# Varying an antibody Fv against a halobacterial DUF5615 protein

The target is a DUF5615 domain-containing protein from Halobacteria.

Target sequence: MEYRVLVDENTSPRVAETLRGKGITAEHVHGVLSQGADDDSIATFARTNGYVVLTHDADFLDMEVRDDVPVFYYADDTMDTYAIADRVAAVIELVPDPTDLPPVVNVNEWE

Starting Fv, with each chain numbered sequentially: VH: QVQLVQSGAEVKKPGASVKVSCKAFGYTFTDSLIHWVRQAPGQGLEWVGWIYPYEGNTNYAQKFQGRVTMTRDTSISTAYMELSRLRSDDTAVYYCARDDDDGQYLAIWGQGTMVTVSS VL: DIQMTQSPSSVSASVGDRVTIACRASESVVISLNWYQQRPGKAPQLLIYAASNLQSGVPSRFSGSGSGTDFTLTINSLQPEDFATYYCQQYFGQNYTFGGGTKLEIK

This is the structural model for those sequences.
């Protein structure tokens, strides 16, 4: 299975564009959901359509909110677009099959 | 105002190469993919490939692999598409288009560049 | 590559008519499907993205629906400016592909 990354509303749409530039299928929530979509709506869409959610929102890490959707999480709000995308790409290279991905991956541990 | 402006029409002989330019205005050039799409006279749209201007990496349609080279010059916000070993069936209008960072759709298109290949 | 098949290839209709254009993918593209309008001699213009979302400035008489492999563009109450060629385009795979187009002509 190839990765599909859904960039949440609290992350710049440029992260999705940068991931696509690296050959990774990615979308921003504003391109696929109504603006103002809540975490439940994002999780439902991601689960239904096979996305890994990229988020800065620690509330999304709650098991009941994310509803078994795998997550790329970043805690450092000072990371630029390219740094976030590089770390996601590094995880994907290491774990090529998204079904092998841990439920939550903190991408801040990658360089 | 977001805009893509392409170079002028070209007439080439079979076996030659052509290089079409696409200059971007009104946004950060390195943030978005630039796609190239062609249309032969009276025919439908055909995707040629994209370039990611930040890194310069490319993805070409299999049909054009080995004949197309996409490059960019970030200092002048310009993308290029070069097609080599031209044949008469390469006669088409060549468009550049910006991949919108809110989704994967081509909302901003250049005006097109007619390339005519004739003996 | 994911192949996109449009039908019909052309349709004749009158101002005020309702027209439906179909697009079928050779494998599921989920909702990763756009619709473009192209007038003669002009670059294509985006109408609908992600299967059903109207691009800013597009009249509400245009609508899109579908998911998976089967998609529809509907134009309600055709206007004179709507006579053009329409293309679907998938962006789910690594290679983008367009449908063959549907030419909408005045009857």
């Amino acid at each position: 299975m190839e990765y599909r990354v859904l960039v949440d509303e609290n992350t710049s749409p440029r992260v999705a564009e940068t991931l696509r530039g690296k050959g990774i299928t990615a979308e921003h929530v504003h391109g696929v959901l109504s603006q103002g979509a809540d975490d439940d709506s994002i999780a439902t869409f991601a689960r239904t359509n096979g996305y890994v959610v990229l988020t800065h929102d620690a509330d999304f890490l709650d098991m009941e909110v994310r509803d078994d959707v795998p997550v790329f999480y970043y805690a450092d709000d000072t990371m630029d677009t390219y740094a976030i995308a590089d770390r996601v790409a590094a995880v994907i290279e290491l774990v090529p099959d998204p079904t092998d991905l841990p439920p939550v991956v903190n991408v801040n541990e990658w360089e | 105002q977001v805009q893509l402006v392409q170079s002028g029409a070209e007439v080439k002989k079979p076996g030659a190469s052509v290089k079409v330019s696409c200059k971007a205005f009104g946004y950060t050039f390195t943030d978005s993919l630039i796609h190239w799409v062609r249309q032969a006279p009276g025919q439908g749209l055909e995707w040629v490939g994209w370039i990611y201007p930040y890194e310069g990496n490319t993805n070409y349609a299999q049909k054009f692999q080995g004949r197309v080279t996409m490059t960019r010059d970030t200092s002048i916000s310009t993308a290029y598409m070069e097609l080599s070993r031209l044949r008469s069936d390469d006669t088409a209008v060549y468009y550049c288009a910006r991949d919108d960072d809110d989704g994967q759709y081509l909302a901003i298109w250049g005006q097109g560049t007619m390339v005519t290949v004739s003996s | 590559d994911i192949q996109m098949t449009q039908s019909p290839s052309s349709v004749s209709a009158s101002v005020g008519d309702r027209v439906t254009i179909a697009c079928r993918a050779s494998e599921s593209v989920v909702i990763s499907l756009n619709w473009y309008q192209q007038r003669p001699g002009k670059a294509p213009q985006l109408l609908i993205y992600a299967a059903s979302n109207l691009q800013s400035g597009v009249p509400s008489r245009f609508s899109g629906s579908g998911s998976g492999t089967d998609f529809t563009l509907t134009i309600n109450s055709l206007q004179p400016e709507d006579f053009a060629t329409y293309y679907c385009q998938q962006y789910f795979g690594q290679n983008y592909t367009f449908g063959g187009g549907t030419k909408l002509e005045i009857k």

All structures and binding outcomes here are computed, and none has been tested by experiment.

## Round 1: Heavy chain, L to E at position 33

Heavy L33 brushes target E17, R20 and G21. Would glutamate here be preferred over the starting design?

No, the start is predicted to bind better and remains the working design. The variant cannot be placed reliably on the target, though an acid so near target E17 may be repelled.

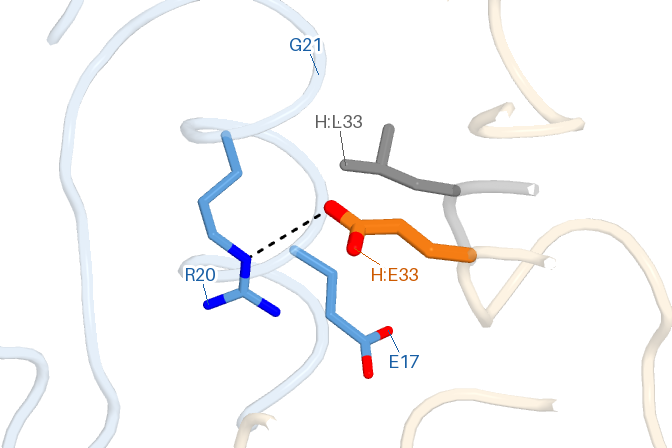
L to E at heavy position 33, with the old side chain in gray, the new one in orange and target E17, R20 and G21 in blue. Here and below, any dashes link polar atoms that lie close in one sampled model; only those that persist from model to model count as bonds in the text.

## Round 2: Light chain, V to I at position 30

Light V30 rests against target N49. What is the verdict on isoleucine, which is one carbon larger?

Unfavorable: predicted binding goes down, so valine stays. The variant's position on the target is too uncertain for contacts to explain why.

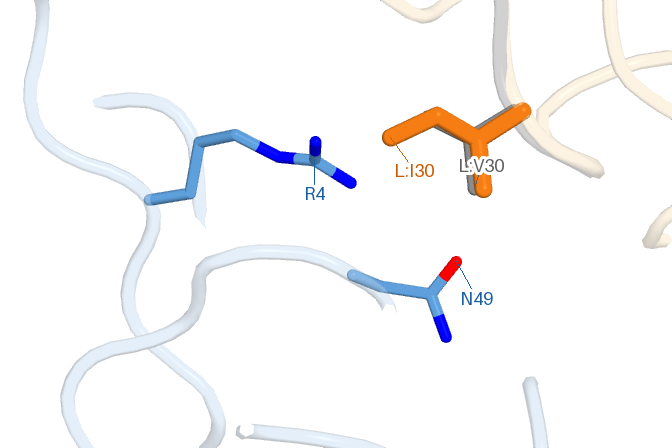
V to I at light position 30, overlaid on the earlier pose, with target R4 and N49.

## Round 3: Heavy chain, Y to R at position 54

Heavy Y54, in CDR-H2, lies against target Y82. Does the arginine variant bind more or less avidly?

More avidly, by prediction, and it becomes the working design. Arginine still meets Y82, and its positive charge may suit the nearby acidic target D86, although no salt bridge appears. Among other adjustments, heavy L33 settles against target E17, while heavy Y52 loses its hydrogen bond to target T18.

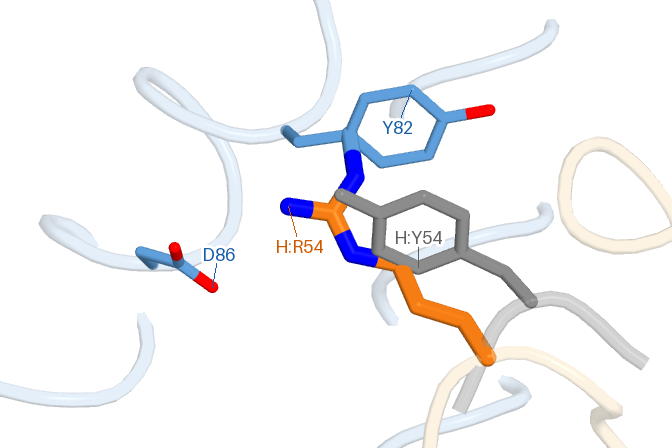
Y to R at heavy position 54, with target Y82 and D86.

## Round 4: Light chain, F to L at position 92

Light F92, in CDR-L3, only grazes target R4, E27 and Y51. Is leucine worth it?

Probably, yes. A gain in binding is predicted, and the change is kept. Leucine merely skims target R4, so local contacts explain little. Elsewhere, heavy R98 no longer sits near the like-charged target R14, which may help, though heavy D31 and light I31 also lose contacts.

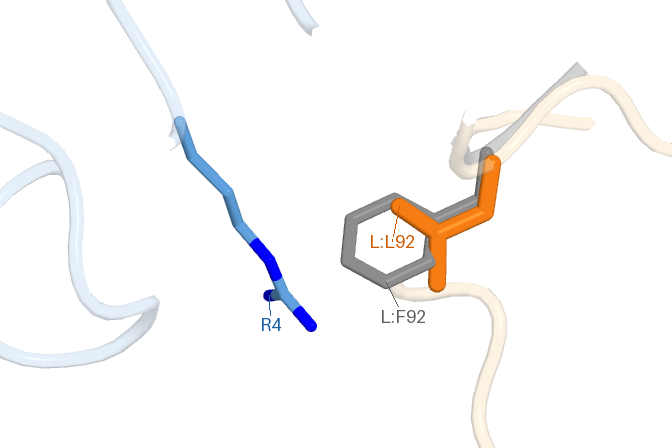
F to L at light position 92, with target R4 and the old binder overlaid on the new pose.

## Round 5: Heavy chain, Q to E at position 104

Heavy Q104, in CDR-H3, leans on target R20. Tighter or looser binding with glutamate?

Looser, the prediction says, so glutamine stays. Glutamate touches R20 without forming a salt bridge. Heavy R54 gains a hydrogen bond to target Y82, but heavy L33 loses its packing against target E17. The new charge may shed water without enough in return.

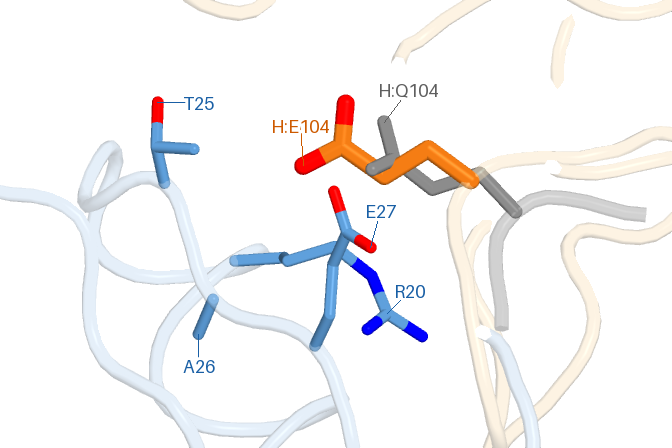
Q to E at heavy position 104, with target R20, T25, A26 and E27.

## Round 6: Heavy chain, D to P at position 99

Heavy D99 sits close to another acid, target E17. How does binding shift, if at all, with proline?

It is predicted to shift upward, and proline joins the working design. Its ring nestles against E17, plausibly replacing repulsion with a neutral contact. Light S32 also gains a hydrogen bond to target E27, while heavy D101 loses its salt bridge to target R14.

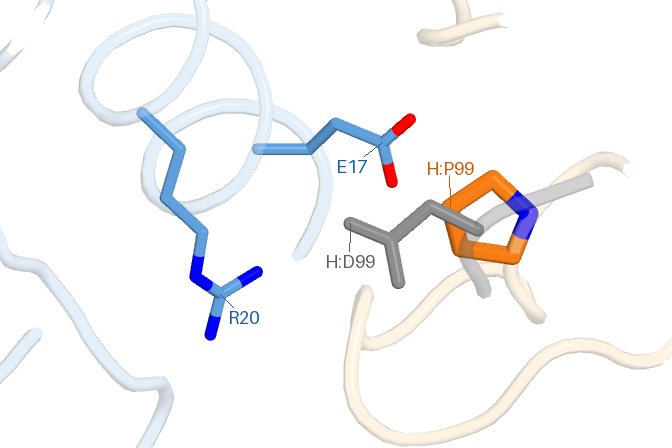
D to P at heavy position 99, with target E17 and R20.

## Round 7: Light chain, V to L at position 30

Light V30 now contacts target F45 and N49. Would the leucine variant be preferred?

No, the working design is expected to bind better and is retained. Leucine reaches the same residues, adding no partner. Heavy D101 regains its salt bridge, but light I31 loses target F45 and light S32 loses its bond to target E27. Leucine may be unsettling its loop neighbors.

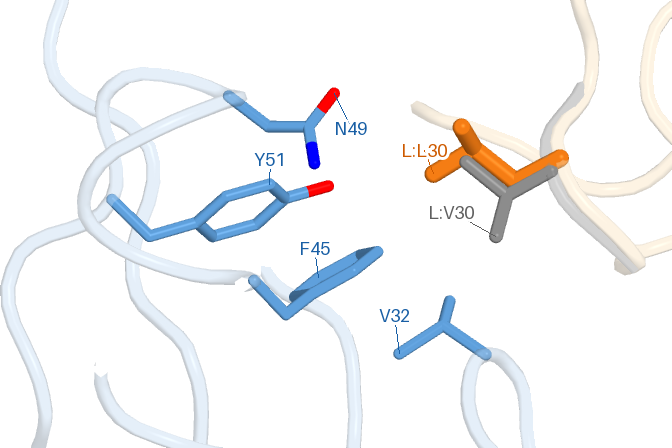
V to L at light position 30, with target V32, F45, N49 and Y51 and the old binder overlaid on the new pose.

## Round 8: Heavy chain, D to Y at position 102; light chain, G to N at position 93

Heavy D102 lies against target P13, and light G93 just reaches target T25. What verdict does this pair of changes earn?

Unfavorable: computed binding falls, and neither is kept. Tyrosine spreads across target P13, H28 and H30, hydrogen bonding to H30 and, through backbone, to target R20. Asparagine still hardly meets T25. Heavy W50 loses its packing against R20, which might outweigh the additions, but neither change can be blamed alone.

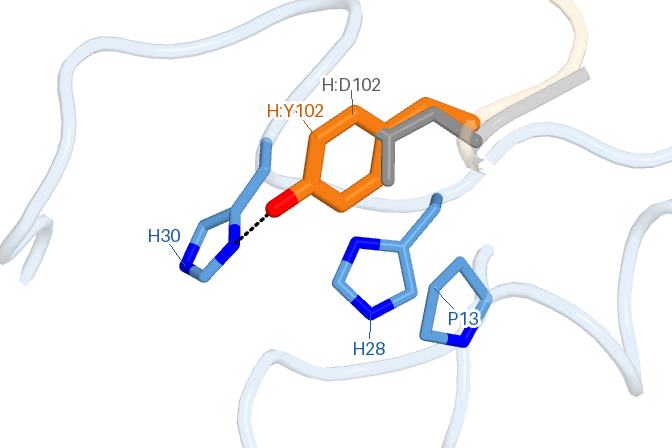
D to Y at heavy position 102, with target P13, H28 and H30.

## Round 9: Heavy chain, L to A at position 33

Heavy L33 now holds target E17 through both packing and a backbone hydrogen bond. Does the alanine variant bind more or less avidly?

Far less avidly, by prediction, so leucine stays. The hydrogen bond survives but the packing disappears, suggesting that leucine fills space a methyl group cannot.

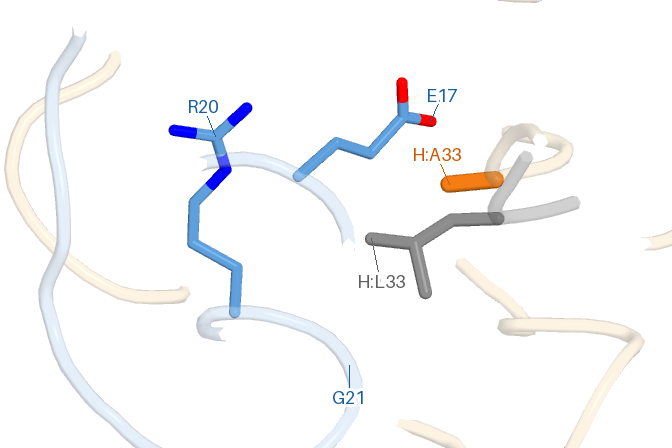
L to A at heavy position 33, with target E17, R20 and G21.

## Round 10: Heavy chain, N to F at position 57

Heavy N57 makes a hydrogen bond to the backbone of target G21. Is phenylalanine worth trying?

Probably not; binding is predicted to fall sharply, and asparagine stays. No dependable bound structure emerges. Phenylalanine's side chain cannot make that hydrogen bond and may be too bulky so near the target helix.

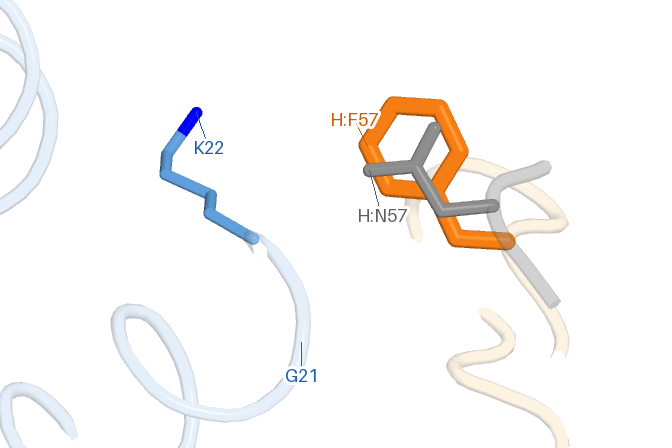
N to F at heavy position 57, with target G21 and K22.

## Round 11: Heavy chain, L to N at position 33 and R to I at position 54

Heavy L33 sits against target E17, and heavy R54 against target Y82. Tighter or looser after replacing both?

Much looser, according to the prediction, and both changes are dropped. The model leaves the binding arrangement unresolved. Losing leucine's nonpolar bulk would fit the alanine result, but this round cannot separate the two effects.

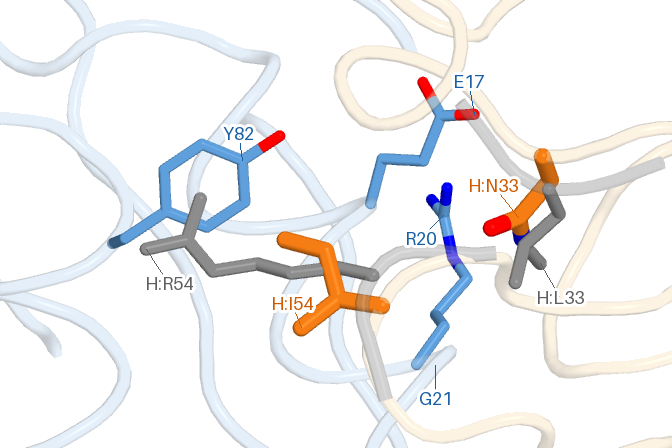
L to N at heavy position 33 and R to I at heavy position 54, with target E17, R20, G21 and Y82.

## Round 12: Heavy chain, D to W at position 100; light chain, G to N at position 93

Heavy D100 has no consistent partner on the target, while light G93 grazes target T25. Which way, if any, does binding shift?

Predicted binding shifts downward, so the working design stands. Tryptophan finds no steady partner either. Asparagine hydrogen bonds to T25 and light Q94 meets target R20, so the contacts do not explain the decline. Both variants carrying light N93 fare worse, hinting that glycine's flexibility matters, but neither isolates that change.

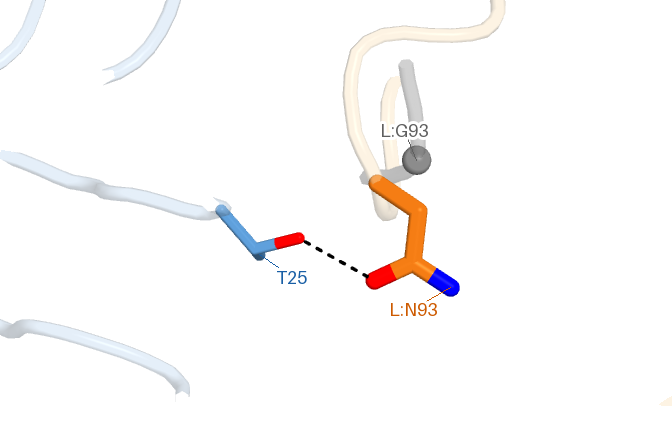
G to N at light position 93, with target T25.

## Round 13: Heavy chain, E to Q at position 55

Heavy E55 forms a salt bridge with target K22 but also lies near the like-charged target D86. Would neutral glutamine be preferred?

No, the working design is predicted to bind far better and keeps its glutamate. The variant has no trustworthy placement. Because glutamine preserves the size while removing the charge, the salt bridge probably matters more than any repulsion from D86.

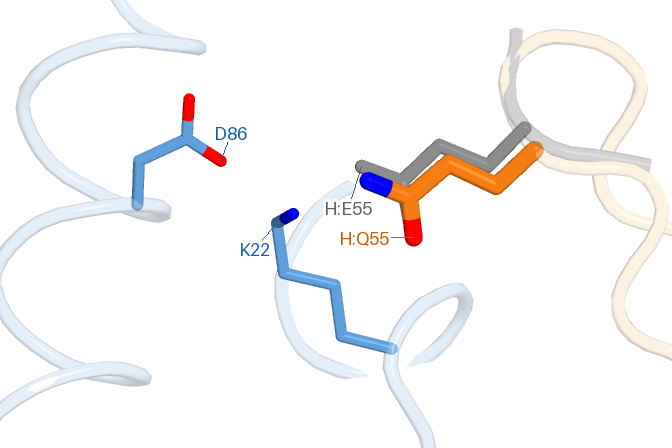
E to Q at heavy position 55, with target K22 and D86.

## Round 14: Heavy chain, L to R at position 33 and R to I at position 54

Heavy L33 and R54 contact target E17 and Y82, respectively. What is the verdict on this pairing?

Unfavorable: modeled binding goes down, and neither change is kept. Heavy R33 retains the backbone bond, adds a salt bridge to E17 and reaches target R20 and G21, while heavy I54 still meets Y82. However, R33 brings positive charge close to R20, and heavy W50 loses its contact there. The drop is milder than in round 11, which differs only at heavy position 33, suggesting that arginine replaces leucine's bulk better than asparagine does.

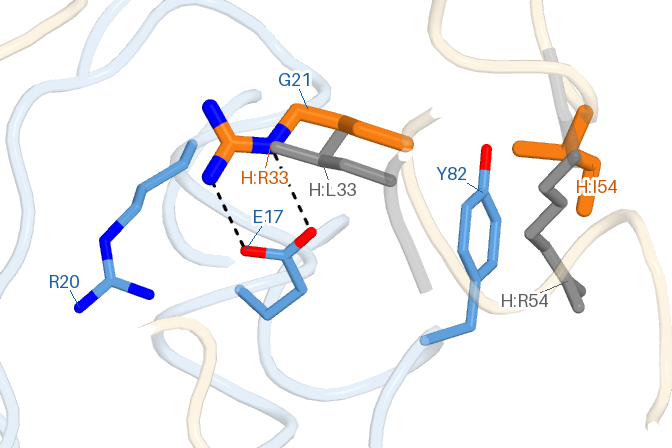
L to R at heavy position 33 and R to I at heavy position 54, with target E17, R20, G21 and Y82.

## Round 15: Light chain, V to F at position 30 and Y to D at position 91

Light V30 rests on target F45 and N49, while light Y91 only skims target E27 and G31. Does the double variant bind more or less avidly?

Far more avidly, by prediction, and both changes are kept. The binder shifts its pose. Light F30 covers target V32 as well as F45 and N49, and light D91 makes a backbone hydrogen bond to target R20. Heavy D101 recovers its salt bridge to target R14, although heavy R98 again approaches that like charge. Light I31 and S32 lose the same contacts as in round 7, so those are evidently dispensable in this pose. The aromatic ring may fill the largely nonpolar patch better, and the acid may suit R20, but the credit belongs to the pair.

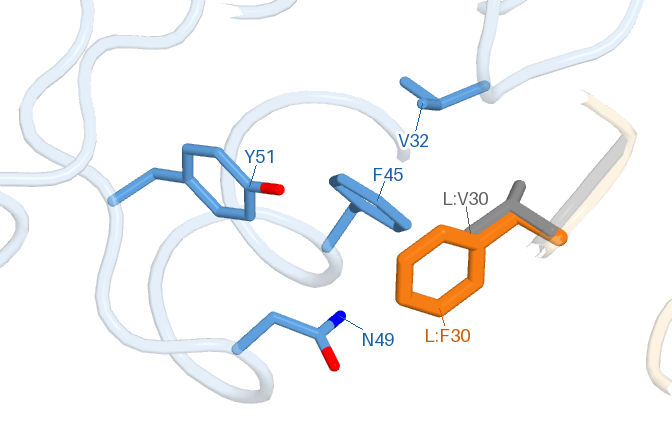
V to F at light position 30, with target V32, F45, N49 and Y51 and the old binder overlaid on the new pose.

## The resulting design

The round 15 variant ranks highest and is predicted to bind far better than the start. It carries heavy R54 and P99 with light F30, D91 and L92, and its interface is modeled with confidence.

Final sequence: VH: QVQLVQSGAEVKKPGASVKVSCKAFGYTFTDSLIHWVRQAPGQGLEWVGWIYPREGNTNYAQKFQGRVTMTRDTSISTAYMELSRLRSDDTAVYYCARPDDDGQYLAIWGQGTMVTVSS VL: DIQMTQSPSSVSASVGDRVTIACRASESVFISLNWYQQRPGKAPQLLIYAASNLQSGVPSRFSGSGSGTDFTLTINSLQPEDFATYYCQQDLGQNYTFGGGTKLEIK

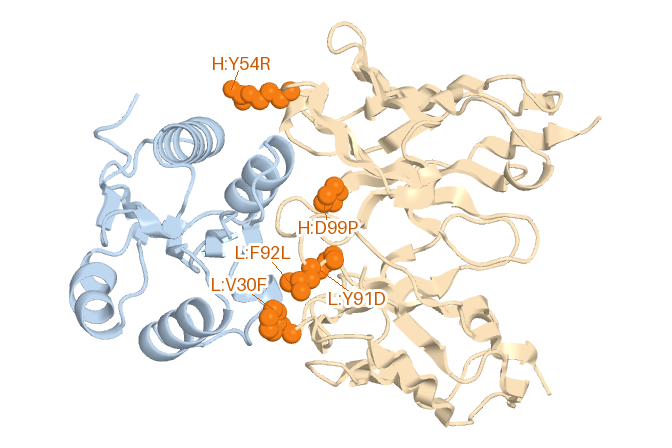
The final complex, with the target in pale blue, the binder in pale orange and side chains that differ from the start as orange spheres.

## What this target wants from a binder

The predictions favor a close fit around the target helix bearing E17, R20, G21 and K22. Against E17, they prefer nonpolar side chains, leucine at heavy 33 and proline at heavy 99. Further along, they favor an acid at heavy 55 for K22 and a small hydrogen bond donor at heavy 57 for the G21 backbone. Target R20 is held by heavy W50 and Q104 and by hydrogen bonds from CDR-L3.

Around that core, the predictions favor arginine at heavy 54 beside target Y82, leucine over phenylalanine at light 92, and an aromatic light F30 on target V32 and F45, paired with light D91.

They disfavor acids beside target E17, shrinking heavy L33, neutralizing heavy E55, a bulky ring at heavy 57, glutamate at heavy 104, and isoleucine or leucine at light 30. Extra contacts alone are a poor guide, since several variants gain them and still lose predicted binding.